Target, a guanine-specific ribonuclease with a cold-shock DNA-binding domain from Bacteria: MAPSASSTKSAAADGTCDLSGLPPEADKTVELIQAGGPFPYPRNDGVVFGNYEGRLPKHERGYYHEYTVPTPGSKHRGKRRIVTGGAPQNDPPEYYYTGDHYESFCLIGGM
Starting binder, a 65-residue minibinder: NLDEREFERLLIQAIILLARGEYEEFMAVAARMERMIRDSEDEDAEAREALEQLMEMYERKRAAQ

Backbone model:
């Protein structure tokens, strides 16, 4: 049985969320991250996210990467993103979701 | 499209702040530059590379302290 007593909540800015409660396009984005692509926005997807606004826990540059979560019916990339934290990039320990263009994030649980 | 005039103004401001050792203000400017790139509908590889080079300068200066 996994120990549960040592969990300090990950330093997510706005708590945690379940992937099942997110837009279904988030599932696809996670799948693509784990497959290593190909991504729908290859010039934008997989790039380093600097976290210079400090909304996620502090880490060295290159720790975070960002990926588009497509918004159905939109010609543009919209406001939805997944930000990964840690290595390796295609199987990271942390996935964060933002639906409001980086203003707030939740740590995706059950990953 | 990225507002290139404002981005260049912020880049110059960040370089000055870095030279003065004003690291908190430097980081606030860098965060604003990052947000401008993320807000752009068009991918702007030049702007992203400029910010990357600026951050490398910052890291080298901090490591020398």
């Amino acid at each position: 049985m996994a120990p549960s007593a040592s969990s300090t909540k990950s330093a997510a800015a706005d708590g945690t969320c379940d992937l099942s409660g997110l837009p279904p396009e988030a599932d696809k984005t996670v799948e693509l991250i784990q497959a290593g692509g190909p991504f729908p926005y290859p010039r934008n997807d997989g790039v380093v996210f600097g976290n210079y606004e400090g909304r996620l826990p502090k880490h060295e540059r290159g720790y975070y990467h960002e990926y588009t979560v497509p918004t159905p019916g939109s010609k543009h990339r919209g406001k939805r993103r997944i930000v990964t934290g840690g290595a390796p990039q295609n199987d990271p320990p942390e996935y964060y979701y933002t639906g409001d263009h980086y203003e707030s994030f939740c740590l995706i649980g059950g990953m | 499209n990225l507002d290139e005039r404002e981005f260049e103004r912020l880049l110059i401001q960040a370089i000055i702040l870095l030279a003065r050792g004003e690291y908190e203000e430097f980081m606030a400017v860098a965060a604003r530059m990052e947000r401008m790139i993320r807000d752009s509908e068009d991918e702007d590889a030049e702007a992203r590379e400029a910010l990357e080079q600026l951050m490398e300068m910052y890291e080298r200066k901090r490591a020398a302290q």

What does the binder face on this target? It faces a surface rich in positive charge, with R43, R55, R61, K75, R77 and R81 all on the target, and H76 and H101 close by. Among them lie the target's aromatic residues Y41, F49, Y52 and Y102, and three acids, E53, E66 and E103. The binder meets this surface with its second and third helices and the loop between them. In the starting design, helix 2 places M27, A31 and E34 around target Y52, while R35 and R38 reach target E53. The loop puts E41 on target H76 and E43 on target R43. Helix 3 sets R48 against target V47, M55 against target Y52 and R61, and E52 and E59 in salt bridges with target R61. The structures are computed, and so is every change in binding described here; none has been measured.

What happens when two arginines on helix 2 are replaced together, by R35K and R38S? In the starting design, the first incumbent, R35 forms salt bridges with target E53 and E103 and hydrogen-bonds to the backbone of H101, though it also sits near the like-charged R55. R38 packs on target F49 and Y102 and forms a salt bridge with E53. The pair is predicted to destabilize the complex, so the incumbent stays. K35 keeps both salt bridges, and S38 hydrogen-bonds to target E66, R77 and Y102. The likely cost is at position 38, where a small neutral serine cannot replace arginine's charge pairing with E53, but the two mutations are not separated here.

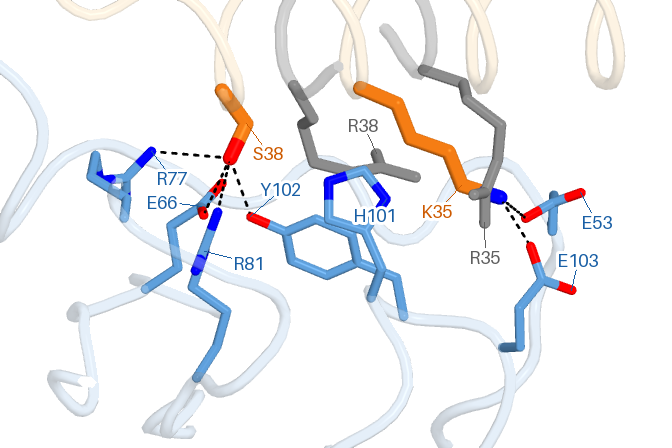
R35K and R38S on the binder, with the old side chains in gray, the new ones in orange and target residues E53, E66, R77, R81, H101, Y102 and E103 in blue. The close-ups each come from a single predicted structure, whose polar contacts are dashed; the description keeps to bonds found in a majority of the models.

Can the loop do without its acid at position 41? This step combines S40H with E41Q. S40 makes only slight contact with target R77, while E41 packs on target H76 and hydrogen-bonds to it. The double mutant is predicted to bind more weakly, and the incumbent is kept. H40 adds little, and Q41 only grazes target N44, H76 and R77. Glutamine is close to glutamate in size but carries no charge, which probably suits this positive patch less well.

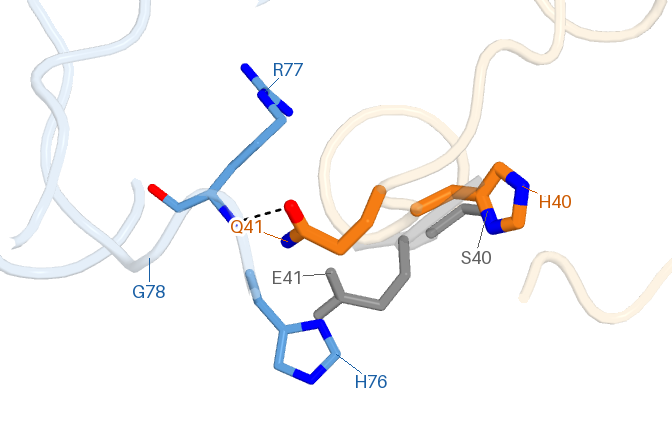
S40H and E41Q on the binder, shown with target residues H76, R77 and G78.

What if four positions change at once, through E34Y, E41T, E43D and E56V? In the incumbent, E34 packs on target G50 and Y52 and hydrogen-bonds to their backbone. E41 holds target H76, E43 packs on target R43, and E56 lies lightly against target R61. The set is predicted to destabilize the complex by a large margin and is dropped. The model finds no placement it can trust, so there are no new contacts to describe. Three of the four mutations remove a negative charge from a binder facing a positive surface, which may contribute, but no single one can be blamed.

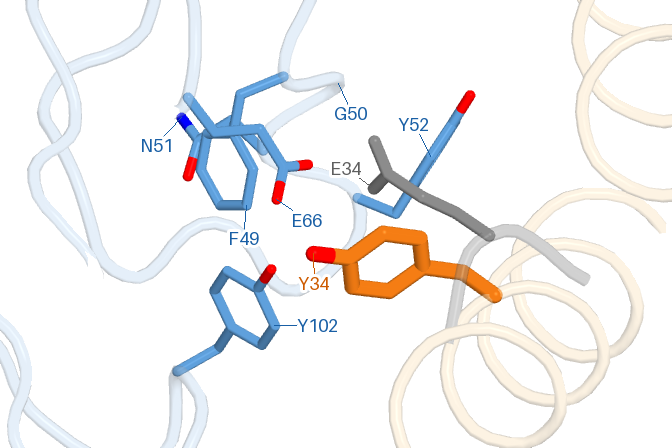
E34Y on the binder, shown with target residues F49, G50, N51, Y52, E66 and Y102.

Does the shape of the greasy side chain at position 27 matter? The step pairs M27L with E56Y. M27 packs on target Y52, and E56 makes slight contact with target R61. Together they are predicted to bind much more weakly, so neither is carried forward. Neither L27 nor Y56 holds a steady contact with the target, and binder M55 loses its packing on target R61. Leucine is about as hydrophobic as methionine but shorter, so lost reach toward Y52 is one possible reason; E56Y may matter as much.

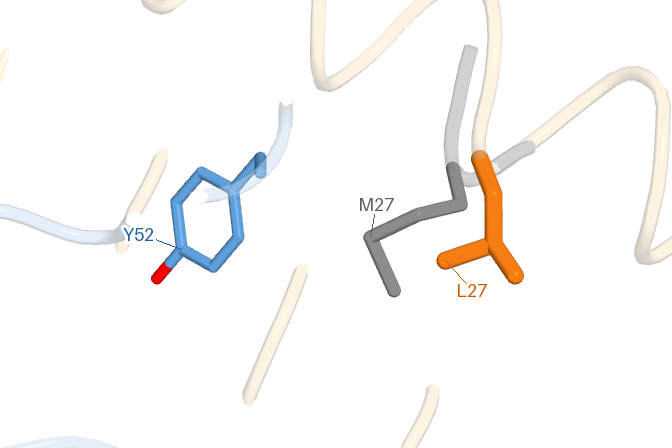
M27L on the binder, shown with target residue Y52.

How much rests on E34 alone? Here E34H is the only mutation, and it replaces the glutamate that packs on target G50 and Y52 and hydrogen-bonds to the backbone of both. The complex is predicted to be strongly destabilized, and the incumbent keeps its glutamate. No dependable pose emerges for the histidine. Histidine is larger and mostly uncharged, so it probably cannot stand in for a flexible acid here.

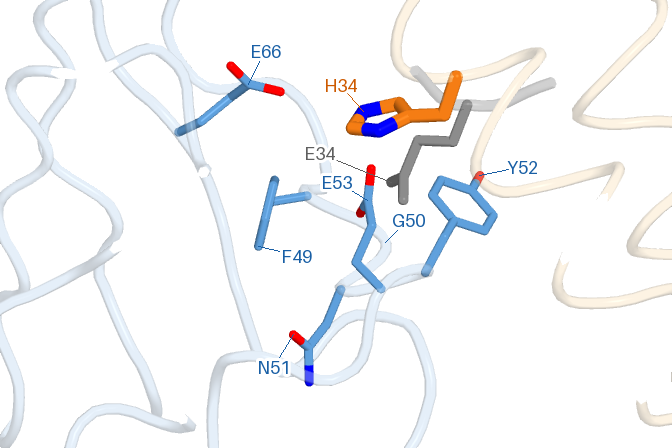
E34H on the binder, shown with target residues F49, G50, N51, Y52, E53 and E66.

Is a shorter acid as good in the loop? E41D tests this by itself, at the residue that packs on and hydrogen-bonds to target H76. Predicted binding is essentially unchanged, and the incumbent stays as it was. D41 gives up H76 for a salt bridge with target R77, and binder E52 now packs on target R61. The negative charge survives the swap and finds another positive partner, which probably explains the even result.

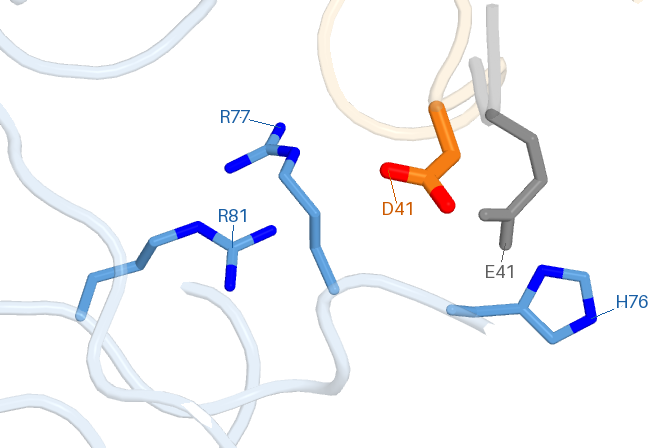
E41D on the binder, shown with target residues H76, R77 and R81.

What does M55 contribute from helix 3? M55A trims a side chain that packs on both target Y52 and target R61. The trimmed version is predicted to bind more weakly, and the incumbent is retained. A55 still touches R61 but no longer reaches Y52. Binder A30 picks up some packing on Y52, while binder E34 loses its packing on G50. The simplest inference is lost hydrophobic surface against the tyrosine.

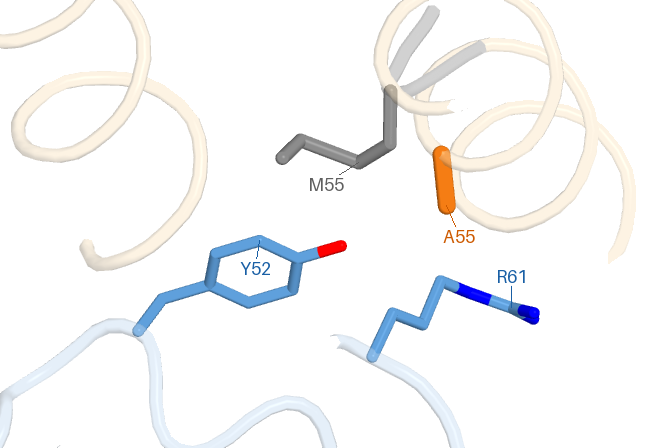
M55A on the binder, shown with target residues Y52 and R61.

Can the helix 2 pair work in different company? This step brings back R35K and R38S and adds E41D and E43S in the loop. The old residues are those of the starting design: R35 and R38 on target E53 and its neighbors, E41 on target H76, and E43 packed on target R43. The foursome is predicted to stabilize the complex and becomes the new incumbent. K35 keeps its salt bridges with target E53 and E103. S38 hydrogen-bonds to target R81 and Y102, and its backbone bonds to R77 and R81. D41 packs on target Y41, H76 and R77, and S43 packs on target R43 and N44. The pair alone is predicted to do worse and E41D alone to do nothing, so the gain seems to depend on the combination; the part played by E43S is not isolated.

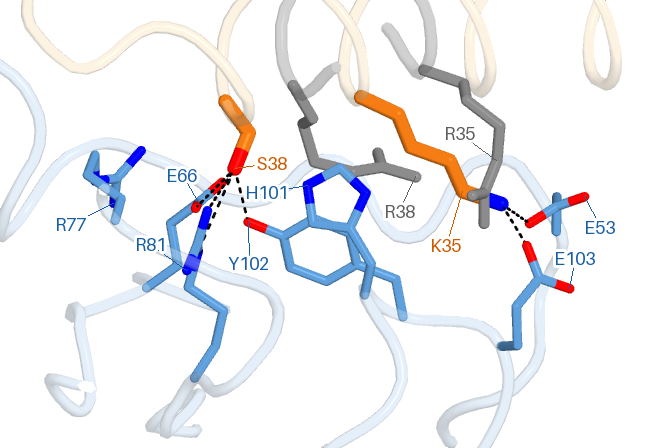
R35K and R38S on the binder, shown with target residues E53, E66, R77, R81, H101, Y102 and E103.

Would more bulk help across the interface? The mutations are A30F, A31V, D41Y and L51F. In the incumbent, A30 and A31 pack on target Y52, with A31 also on E53. D41 holds target H76 and the backbone of R77, and L51 lightly touches Y52. The set is predicted to destabilize the complex severely and is discarded. The model offers no trustworthy pose. Crowding around Y52 and the loss of the acid at 41 are both plausible causes, and the step cannot tell them apart.

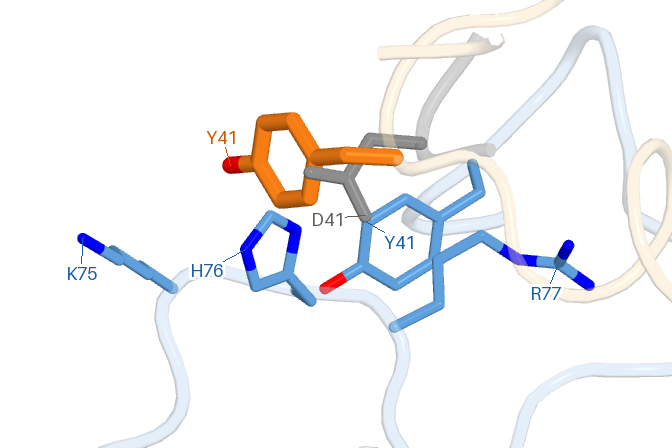
D41Y on the binder, shown with target residues Y41, K75, H76 and R77.

Does E34 still matter in the improved background? E34H returns, now with D44Y. E34 packs on target F49 and Y52 and hydrogen-bonds to the backbone of G50, despite sitting near the like-charged E66. D44 has no steady contact with the target. Predicted binding is far weaker, and the incumbent is unchanged. Again no reliable pose appears. The result agrees with E34H on its own, though D44Y could add to the harm.

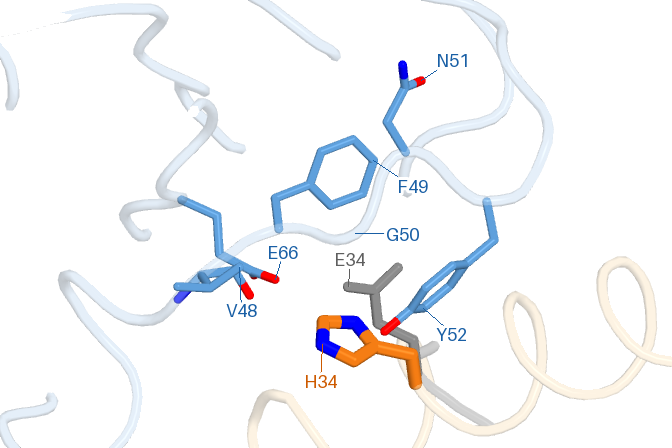
E34H on the binder, with the variant laid onto the earlier design's pose and target residues V48, F49, G50, N51, Y52 and E66 shown.

Is there room for a longer, flexible side chain at position 30? A30M comes with I37L. A30 packs on target Y52, and I37 only brushes target N44. The pair is predicted to bind more tightly, and both mutations carry forward into a new incumbent. M30 still packs on Y52 and L37 still only brushes N44, while binder D42 gains packing on target R43 and D41 loses some on R77. Methionine offers more hydrophobic surface to the tyrosine than alanine does, a likely source of the gain, although I37L is not ruled out.

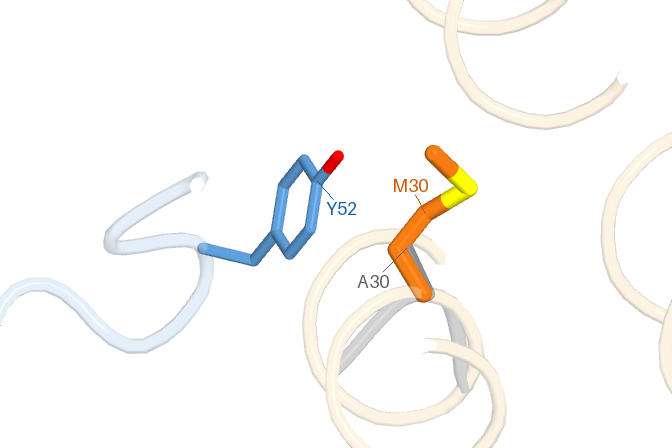
A30M on the binder, shown with target residue Y52.

What if charges and shapes shift together, by E34N, D41E, L51F and E52K? E34 packs on target F49 and Y52 and bonds to the G50 backbone. D41 packs on target Y41 and H76, with hydrogen bonds to H76 and to the R77 backbone. L51 slightly touches Y52, and E52 forms a salt bridge with target R61. The result is predicted to be a far less stable complex, so the incumbent holds. No pose is reliable enough to read. E52K sets a positive charge where an acid had faced an arginine, and E34N removes another acid; either could do damage, but their shares are unknown.

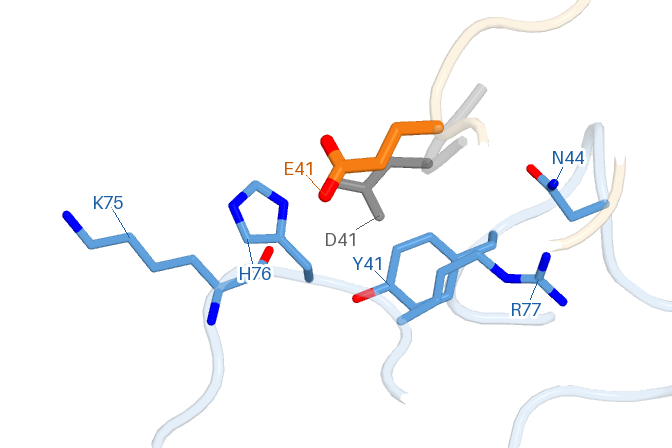
D41E on the binder, with the variant laid onto the earlier design's pose and target residues Y41, N44, K75, H76 and R77 shown.

Can M27 turn polar while E59 becomes shorter? M27Q replaces the methionine packed on target Y52, and E59D shortens an acid that forms a salt bridge with target R61. This version is predicted to bind more weakly and is not kept. Q27 makes only slight contact with Y52, D59 hardly reaches R61, and binder E52 loses its own salt bridge with R61. A polar side chain suits the tyrosine less well, and a shorter acid may fall short of the arginine, but the two effects are not separated.

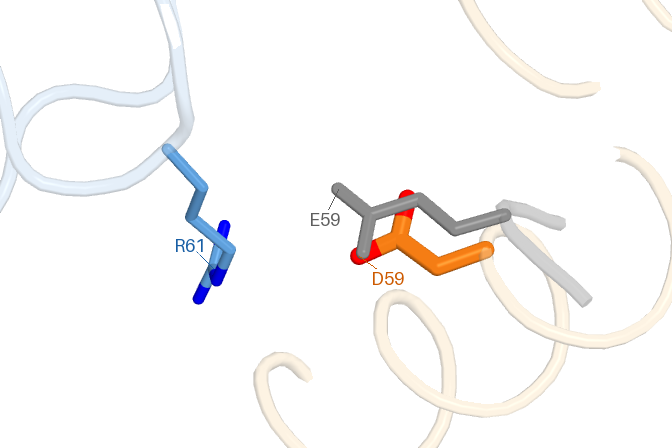
E59D on the binder, shown with target residue R61.

Could an aromatic ring replace the small serine at position 38? S38Y is a single mutation. S38 hydrogen-bonds to target R81, H101 and Y102, packs on Y102, and bonds through its backbone to R77 and R81. The tyrosine is predicted to destabilize the complex strongly, and S38 stays. Y38 does find new contacts, packing on target V47, F49 and E66, but binder D41 loses its packing on Y41 and H76. Tyrosine's bulk probably disturbs the close fit that serine allows.

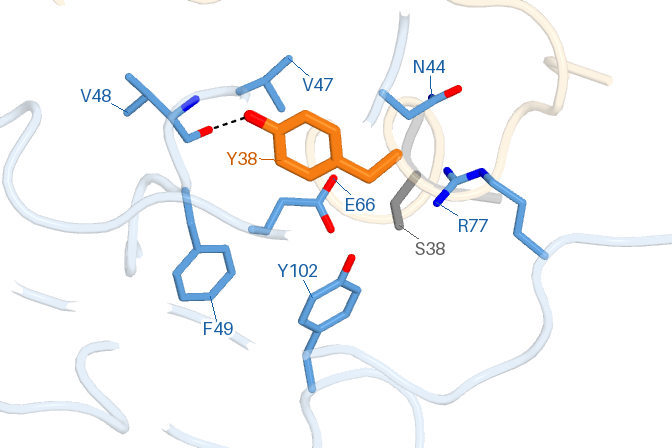
S38Y on the binder, shown with target residues N44, V47, V48, F49, E66, R77 and Y102.

Does the exact hydrophobic residue at position 37 matter? L37M changes a side chain that only skims target N44. The prediction shows no meaningful difference, and the incumbent keeps L37. M37 skims N44 in the same way. Other contacts shift: binder D39 bonds to target H101 and L51 packs on Y52, while D41 loses its contacts with Y41 and H76. The two side chains are similar in size and polarity, which fits the flat result.

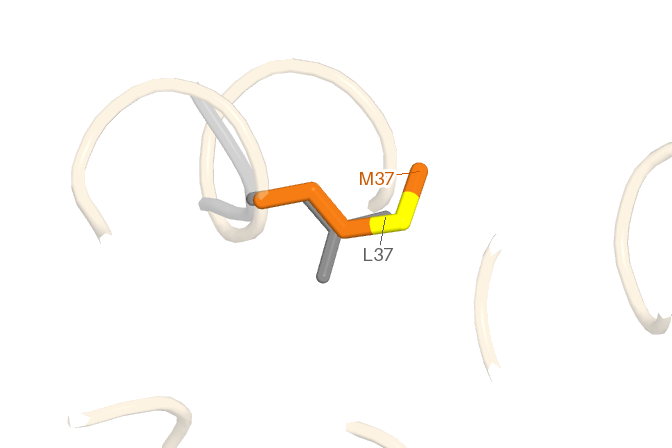
L37M on the binder, where no target residue is close enough to be drawn.

Is the acid at position 39 needed? D39A removes a side chain that lies lightly against target H101. The change is predicted to stabilize the complex, and A39 joins the incumbent. A39 makes only slight contact with target R81 and H101, and the neighboring S38 gains a hydrogen bond to target E66. Those contacts do not fully explain the improvement, since losing a negative charge near R81 and H101 might be expected to hurt.

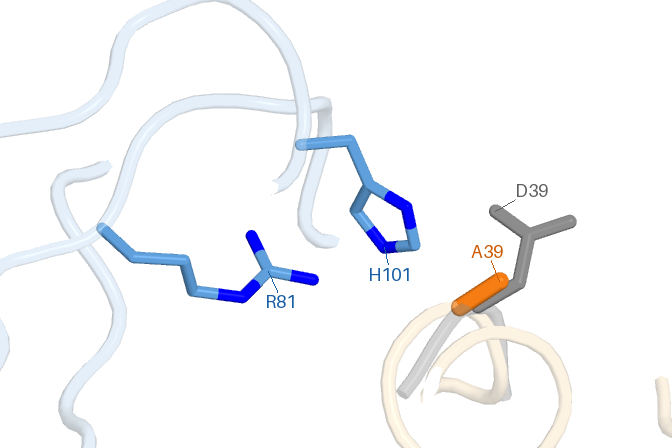
D39A on the binder, shown with target residues R81 and H101.

How do S38T, S40G, D41S and E59Q fare together? S38 hydrogen-bonds to target E66, R77, R81 and Y102, and the backbone of S40 bonds to target N44. D41 holds target H76 and the R77 backbone, and E59 pairs with target R61. The set is predicted to bind much more weakly, so the incumbent remains. T38 keeps its bond to Y102 but loses those its side chain made to E66, R77 and R81. S41 no longer touches H76, and Q59 has no steady contact. Two acids facing positive residues are gone, a likely part of the loss, though the blame cannot be divided.

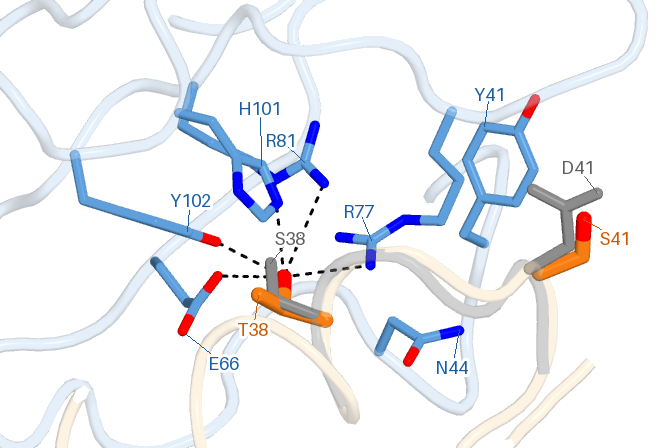
S38T and D41S on the binder, shown with target residues Y41, N44, E66, R77, R81, H101 and Y102.

Which design comes out best overall? It is the incumbent that carries A30M, R35K, I37L, R38S, D39A, E41D and E43S, and it is predicted to bind far more tightly than the starting design.
Best design: NLDEREFERLLIQAIILLARGEYEEFMAVMARMEKMLSASDDSDAEAREALEQLMEMYERKRAAQ

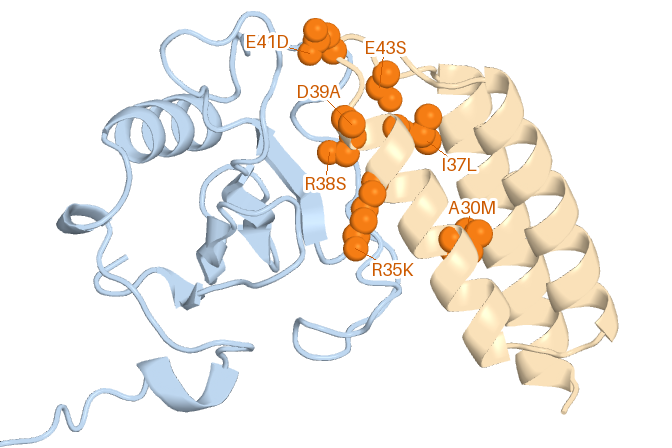
The whole complex, with the target in pale blue, the binder in pale orange and the side chains that differ from the start as orange spheres.

So what does this target want from a binder? The predictions favor flexible hydrophobic side chains around target Y52. M55 has the clearest support, because trimming it alone weakens predicted binding. M27 and M30 fit the same pattern, but were tested only alongside other mutations.

They also favor glutamate at position 34, beside target F49, G50 and Y52. Histidine alone is enough to spoil the prediction, and the sets containing tyrosine or asparagine there fail too. Position 41 seems to want an acid near target H76 and R77. Aspartate and glutamate are equal when swapped alone in the starting design, while every set that puts a neutral residue there does worse. On helix 3, E52 and E59 look worth keeping opposite target R61, though neither was tested alone.

Position 38 depends on its surroundings. Serine belongs to the best design, yet it arrives in a pair that does worse until the loop changes as well. A tyrosine there is strongly disfavored. K35 keeps the salt bridges to target E53 and E103, but its own effect is never isolated. Position 37 tolerates either leucine or methionine, and position 39 does better with alanine than with aspartate.

What is best avoided, then? The predictions advise against replacing E34, putting bulk at position 38, or trimming M55. They also give reason for caution about neutral residues at 41 and a positive charge at 52, though the evidence for those comes from combined mutations.